Mutating an antibody Fv against a helix-turn-helix protein

The target is a helix-turn-helix protein: MTSKELIKTLMTEHDITNAEMAKTLGITQAALWDRLNPKKSDNTTVAKLGDMLSVMGYKIMVVPDETPIPEGGYEVGQTDMVG

The starting Fv, with each chain numbered sequentially: VH: EVQLVESGGGLVQPGGSLRLSCAASGFTFSNSDMNWVRQAPGKGLEWVGEIFSKKDSYTTHYAESVKGRFTISRDDSKNSLYLQMNSLKTEDTAVYYCARLGLASDEEDDEDAYLSPWGQGTTVTVSS VL: DIVMTQTPLSLSVTPGQPASISCKSSQSVEYGPFLAYLNWVLQKPGQSPQRLIYEGSDRDSGVPDRFSGSGSGTDFTLKISRVEAEDVGVYYCMQAYSDDTFGQGTKLEIK

This is the structural model for those sequences.
């Protein structure tokens, strides 16, 4: 699951609009539109991903590869992942 | 004021080449993804291509009808957008607009991000 | 390529009456349920195009509130609640989801 796919999934689950996310982050709606732009490479920084996730009550964790995904957790990478 | 001004249009024979320019002013060009859009006589709008800002490595995308023949470039130090047209065909006859079609903002609170300026267009005629 | 299909291609409307233009895309132009990559553009007679609506429903600055955009997924609508003489021109939907494409245009005339 890519960073953009994860944010899309979580915004859907939490009924959060582009405008609401942008307002909470303190950025313009246009900046978020561009950050989530499907035409562009998924090269979101860890800081930007963390900020968007925190709006929805999520945090980024680094764990050993063998660690099971916690209930309600997600795995993020360069390829499709279990959501 | 916010302005886009195209230039370089003219009459050219099939197989010829032409280079269009677009001068931008009144907004932050370097943060903007820029587009070329054309309109054949009596027809609708047709997207030609897009060049992203420096943030997205100036990546370009083209309509299938022009791919391999047209090249979009930009010079942020001159606030200028360019369209190099090679191997021109009669079906390339149109008014060519430069435009900002998308929203353009990095991570700043930038009111310019919502501007969608279009130029007045420059006419390209491809005929024998 | 995402094909954008507009209906109707021509409208003739009495001033003060509503108008509605449909835009249908060959695939979804949404990235998430609340993020549409769809614009509405108006070209008035003898003028360059101008954007009216971005993100499917958000009006650009200076656009009267009688213009409204709605829809999701593949189906979008532009409505003019009360058409005025200044509204004449050709209306295009445009997707910015993949390789930007325009609809055929809808010519709005006053009768």
């Amino acid at each position: 699951m890519t960073s953009k796919e994860l944010i899309k999934t979580l915004m859907t689950e939490h009924d959060i609009t582009n405008a609401e996310m942008a307002k909470t982050l303190g950025i313009t709606q246009a900046a978020l539109w561009d950050r989530l732009n499907p035409k562009k490479s998924d090269n979101t920084t860890v800081a930007k991903l963390g900020d968007m996730l925190s709006v929805m009550g999520y945090k980024i964790m680094v764990v050993p590869d063998e660690t099971p995904i916690p209930e309600g957790g997600y795995e993020v990478g360069q390829t499709d992942m279990v959501g | 004021e916010v302005q886009l001004v195209e230039s370089g249009g003219g009459l050219v024979q099939p197989g010829g080449s032409l280079r269009l320019s677009c001068a931008a002013s009144g907004f932050t060009f370097s943060n903007s993804d820029m587009n070329w859009v054309r309109q054949a006589p009596g027809k609708g709008l047709e997207w030609v291509g897009e060049i992203f800002s420096k943030k997205d490595s100036y990546t370009t995308h083209y309509a299938e009808s022009v791919k391999g023949r047209f090249t979009i470039s930009r010079d942020d130090s001159k606030n200028s957008l360019y369209l190099q047209m090679n191997s021109l065909k009669t079906e390339d006859t149109a008014v060519y607009y430069c435009a900002r079609l998308g929203l353009a903002s990095d991570e700043e609170d930038d009111e310019d991000a919502y501007l969608s300026p279009w130029g007045q267009g420059t006419t390209v005629t491809v005929s024998s | 390529d995402i094909v954008m299909t507009q209906t109707p291609l021509s409208l003739s409307v009495t001033p003060g009456q509503p108008a509605s233009i449909s835009c249908k895309s060959s695939q979804s132009v949404e990235y998430g349920p609340f993020l549409a990559y769809l614009n509405w553009v108006l070209q008035k007679p003898g003028q360059s195009p101008q954007r009216l609506i971005y993100e499917g429903s958000d009006r650009d600055s200076g656009v009267p509130d009688r213009f409204s955009g709605s829809g999701s997924g593949t189906d979008f609508t532009l409505k003019i609640s009360r058409v005025e003489a200044e509204d004449v021109g050709v209306y295009y939907c445009m997707q910015a989801y993949s390789d930007d494409t325009f609809g055929q245009g809808t010519k709005l005339e006053i009768k």

All structures and binding changes here are computed predictions, and none has been confirmed by measurement.

Round 1 makes heavy D106S in CDR-H3, where the aspartate only grazes target A31 and K48. If I had to sum up its predicted effect in a word, it'd be neutral. The serine brushes target T28 and A31, so neither side chain seems to contribute much. The starting design remains the current lead.

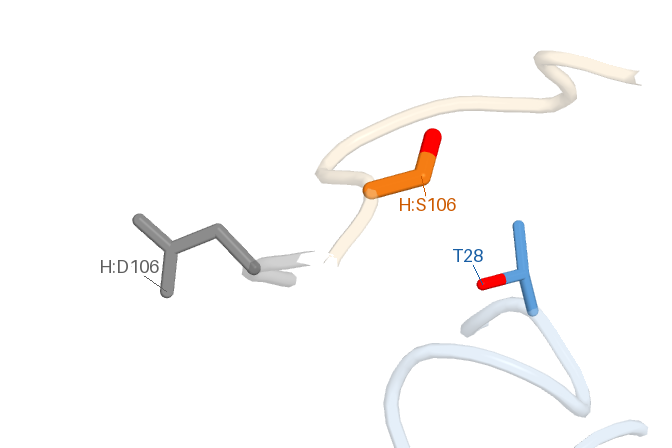
Heavy D106S near target T28, with the old side chain in gray laid onto the new pose, the new one in orange and the target in blue. Each close-up shows one of several predicted models, with close polar atoms joined by dashes; the discussion ignores those that don't recur across predictions.

Round 2 tries light L35S in CDR-L1, replacing a leucine that rests against target N18, W33 and L36. With this mutation, predicted affinity stays about where it was, and the leucine is kept. Serine hardly reaches target N18, but heavy S105 and E107 gain contacts with target D34 and A31, which may compensate.

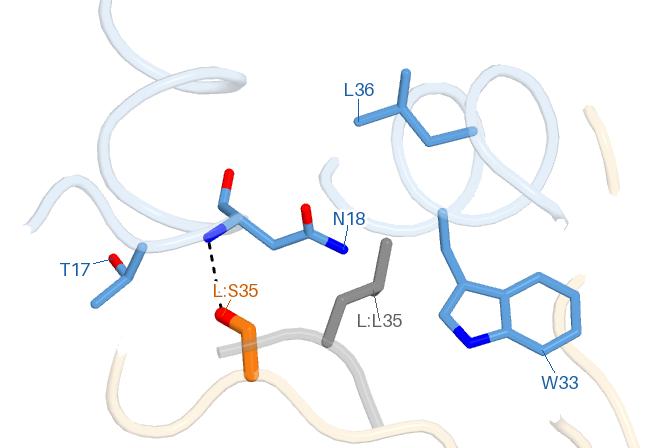
Light L35S with target T17, N18, W33 and L36.

Round 3 combines heavy L103P/light P33L. The leucine lies against target A30 and W33, and the proline against target T12. Upon these mutations, the complex is predicted to form about as readily, so neither is kept. Both replacements retain those partners. A new backbone hydrogen bond to target T12 may offset losses elsewhere, including light E55's bond to target N18.

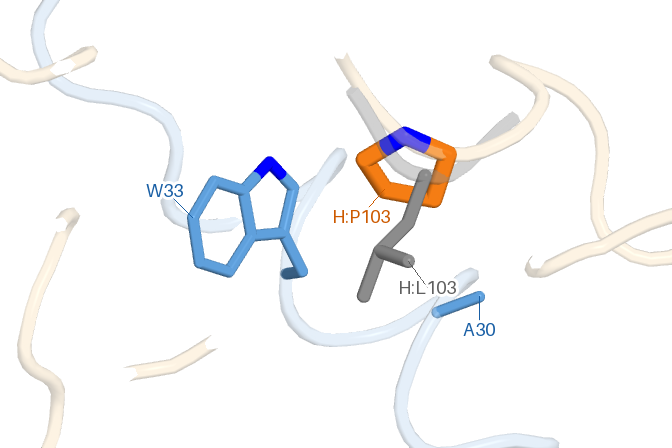
Heavy L103P with target A30 and W33.

Round 4 makes heavy F52S in CDR-H2, where the ring leans on target K40. Once it is introduced, the modelled interaction weakens, and the mutation is dropped. No reliable bound structure emerges. Plausibly, serine is too small and polar to cover the lysine's hydrocarbon stem as the ring does.

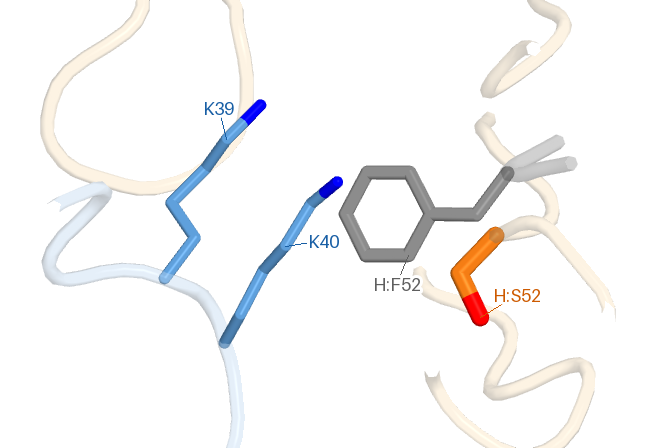
Heavy F52S with target K39 and K40.

Round 5 tests heavy L103K/E107Y. The leucine contacts target A30 and W33, while the glutamate forms a salt bridge with target K48. The pair is predicted to render the binder less potent at binding, and is discarded. The binder's placement is uncertain. A charge on a hydrophobic patch or a bulky ring in place of an acid could each be responsible.

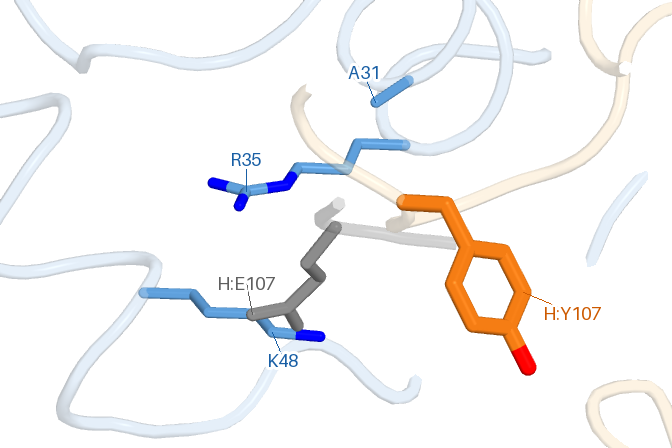
Heavy E107Y with target A31, R35 and K48.

Round 6 changes only that partner of target K48, with heavy E107V. In a word, the predicted effect is neutral, and the current lead stands. Valine finds no lasting contact with the target, suggesting that the salt bridge is dispensable, as solvent-exposed ones often are.

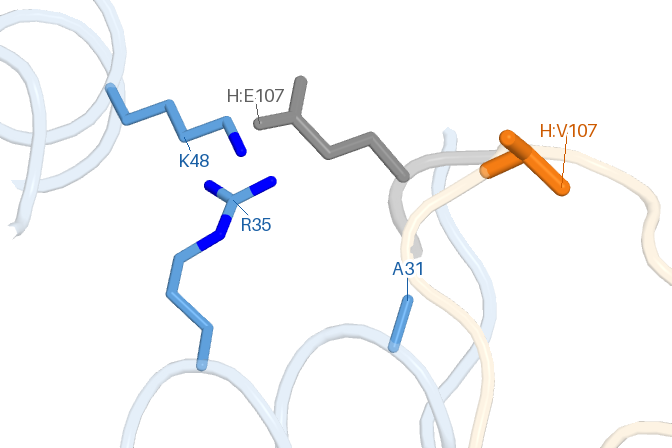
Heavy E107V with target A31, R35 and K48.

Round 7 brings light Y31L to a tyrosine spanning target K4, K8, L36 and P38. With leucine there, computed affinity is roughly unchanged, so the tyrosine stays. Leucine holds on to only target K8 and L36. New CDR-H3 contacts with target I27, T28 and A31 may make up the difference.

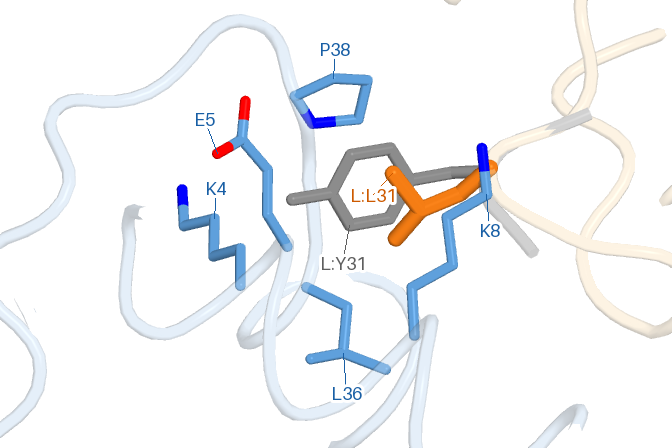
Light Y31L with target K4, E5, K8, L36 and P38.

Round 8 makes light F34G, removing a ring that lies across target D15, I16 and T17. Upon this mutation, the complex is predicted to form more readily, and the variant becomes the current lead. Glycine merely skims target N18, but light P33 now reaches target M11, and CDR-H3 contacts shift around target T28 and A31. Shedding a hydrophobic group beside a largely polar stretch may let the loop settle better.

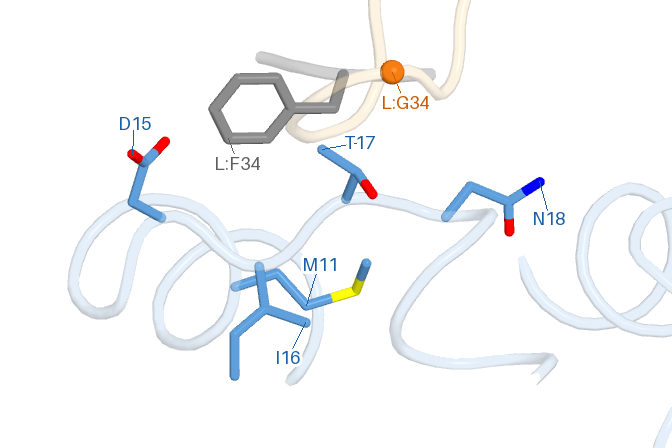
Light F34G with target M11, D15, I16, T17 and N18.

Round 9 tries light A96L in CDR-L3, where alanine sits at the edge of target N37 and K39. Once leucine is introduced, the predicted interaction strengthens, and the mutation is carried forward. Its own contacts are faint, though they now include target W33, which also gains a hydrogen bond from the backbone of light A36. The larger side chain probably fills space beside the tryptophan.

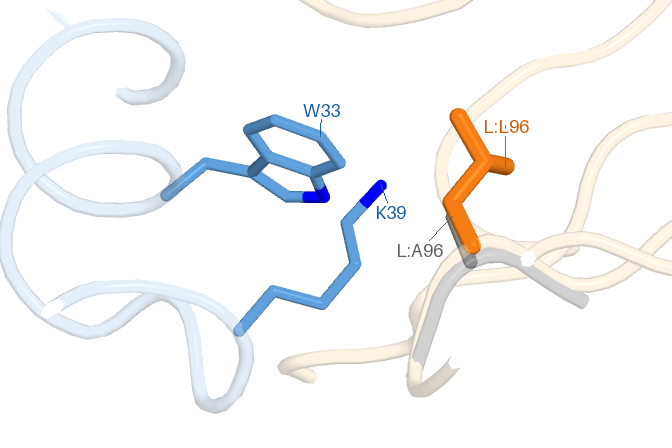
Light A96L with target W33 and K39.

Round 10 pairs light G32A/S98D. The glycine has only glancing contact with target K8 and T12, as does the serine with target K39. Together the mutations render the binder more potent in predicted binding, and both join the current lead. Alanine nestles against target M11, and light Y31 gains a hydrogen bond to the backbone of target K4. The aspartate scarcely meets target K39, though their opposite charges may attract. Either mutation, or both, could account for the gain.

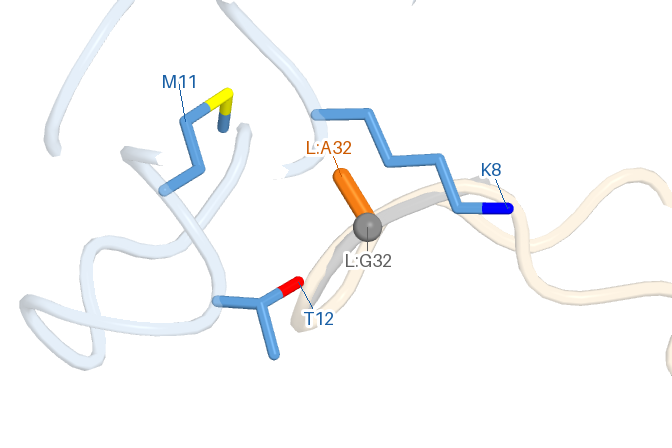
Light G32A with target K8, M11 and T12.

Round 11 tests light L96I/Y97A. In the current lead, the leucine now presses against target W33 and the tyrosine against target P38. My one-word summary of the prediction is worse, so both are reverted. Isoleucine still meets target W33, but alanine nearly loses target P38, and light Y31 lets go of target K4. Lost ring-on-proline packing is a plausible cause, although isoleucine's different branching cannot be excluded.

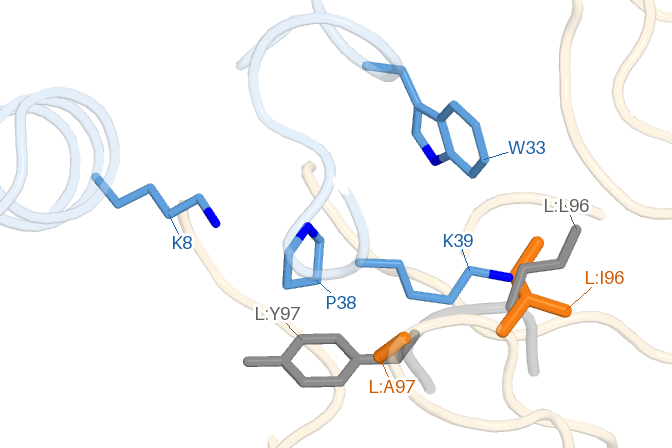
Light L96I/Y97A with target K8, W33, P38 and K39.

Round 12 makes light G34I, at the glycine that skims target N18. With isoleucine, predicted affinity falls, and glycine is retained. The new side chain contacts target T17, while heavy S105 loses a hydrogen bond to target D34 and heavy E107 leaves target I27. Like the original phenylalanine, a bulky hydrophobic residue here may disturb how the whole Fv sits.

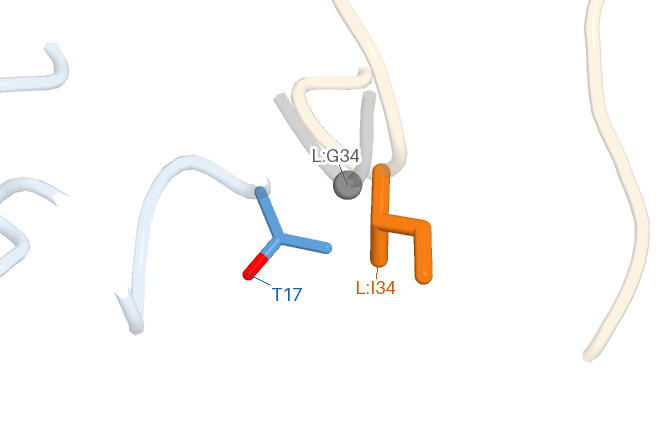
Light G34I with target T17.

Round 13 tries light L35Y, at the leucine set against target N18, W33 and L36. Upon this mutation, the complex is predicted to form far less readily, and the current lead is unchanged. Tyrosine keeps only target N18, and light P33 comes away from target I16 and T17. Since serine was tolerated in the starting design, the likely problem is a ring too large for the space.

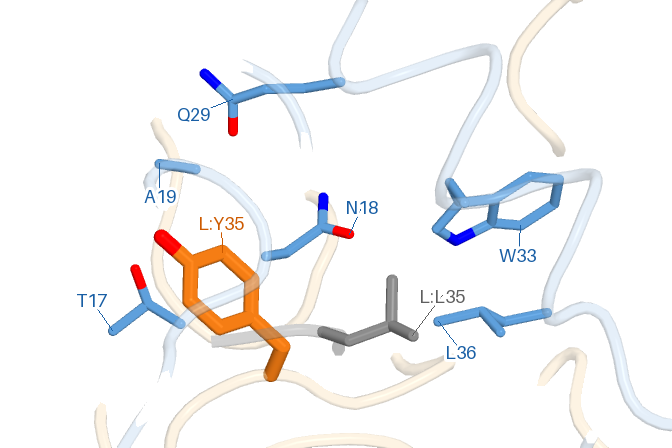
Light L35Y with target T17, N18, A19, Q29, W33 and L36.

Round 14 makes heavy G102S, where glycine is just within reach of target W33. Once serine is introduced, the computed interaction persists essentially unaltered, so it is not adopted. Serine sits against target W33 and the light A36 backbone bonds to that residue, but losing heavy S105's hydrogen bond to target D34 may cancel the benefit.

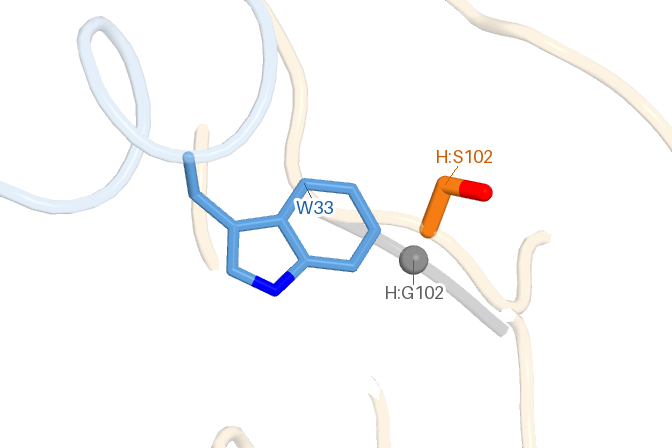
Heavy G102S with target W33.

Round 15 puts light G34Q at the glycine beside target N18. This renders the binder neither more nor less potent in predicted binding, and glycine stays. Glutamine contacts target T17, as isoleucine did, and the light A36 backbone gains a hydrogen bond to target W33. Size alone therefore seems not to govern this position, where a flexible polar side chain apparently suits the surface better than a hydrophobic one.

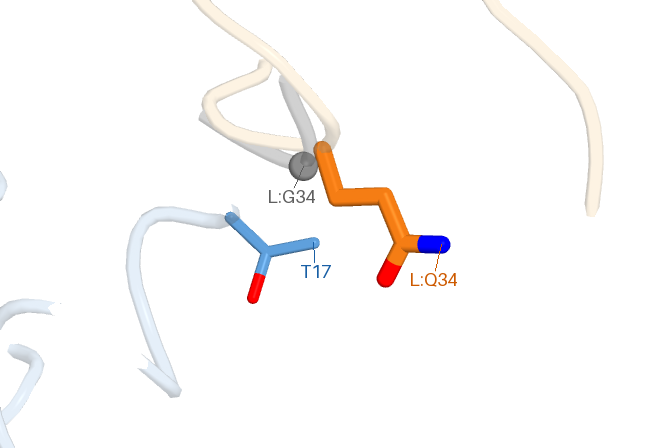
Light G34Q with target T17.

The best design overall is the round 10 variant, carrying light G32A/F34G/A96L/S98D. It is predicted to bind far better than the start, and its interface is modelled with confidence.

Its sequence is: VH: EVQLVESGGGLVQPGGSLRLSCAASGFTFSNSDMNWVRQAPGKGLEWVGEIFSKKDSYTTHYAESVKGRFTISRDDSKNSLYLQMNSLKTEDTAVYYCARLGLASDEEDDEDAYLSPWGQGTTVTVSS VL: DIVMTQTPLSLSVTPGQPASISCKSSQSVEYAPGLAYLNWVLQKPGQSPQRLIYEGSDRDSGVPDRFSGSGSGTDFTLKISRVEAEDVGVYYCMQLYDDDTFGQGTKLEIK

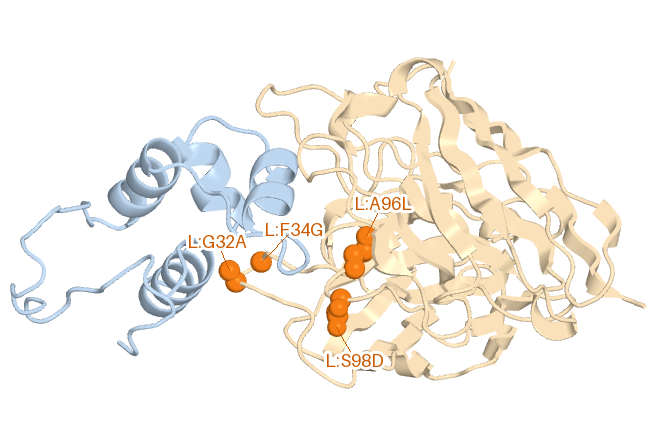
The whole final complex, with the target pale blue, the binder pale orange and side chains that differ from the start as orange spheres.

For this target, the predictions favor hydrophobic cover around target W33, supplied by light L35, Y37 and L96 and heavy L103. They also favor aromatic rings at heavy F52, against target K39 and K40, and probably at light Y97, against target P38. Acids surround those lysines: heavy E50 and light D100 pair with target K39, and heavy D33 and D56 with target K40. Light Y37, light E55 and heavy Y114 add hydrogen bonds, though neither these residues nor the lysine-pairing acids were varied.

In CDR-L1, the predictions favor glycine or glutamine at light 34, and alanine at light 32 when accompanied by aspartate at light 98 in CDR-L3. Heavy 106 and 107 appear more forgiving. The changes to avoid are bulky hydrophobic residues at light 34, loss of the ring at heavy 52, the pairs heavy L103K/E107Y and light L96I/Y97A, and above all tyrosine at light 35.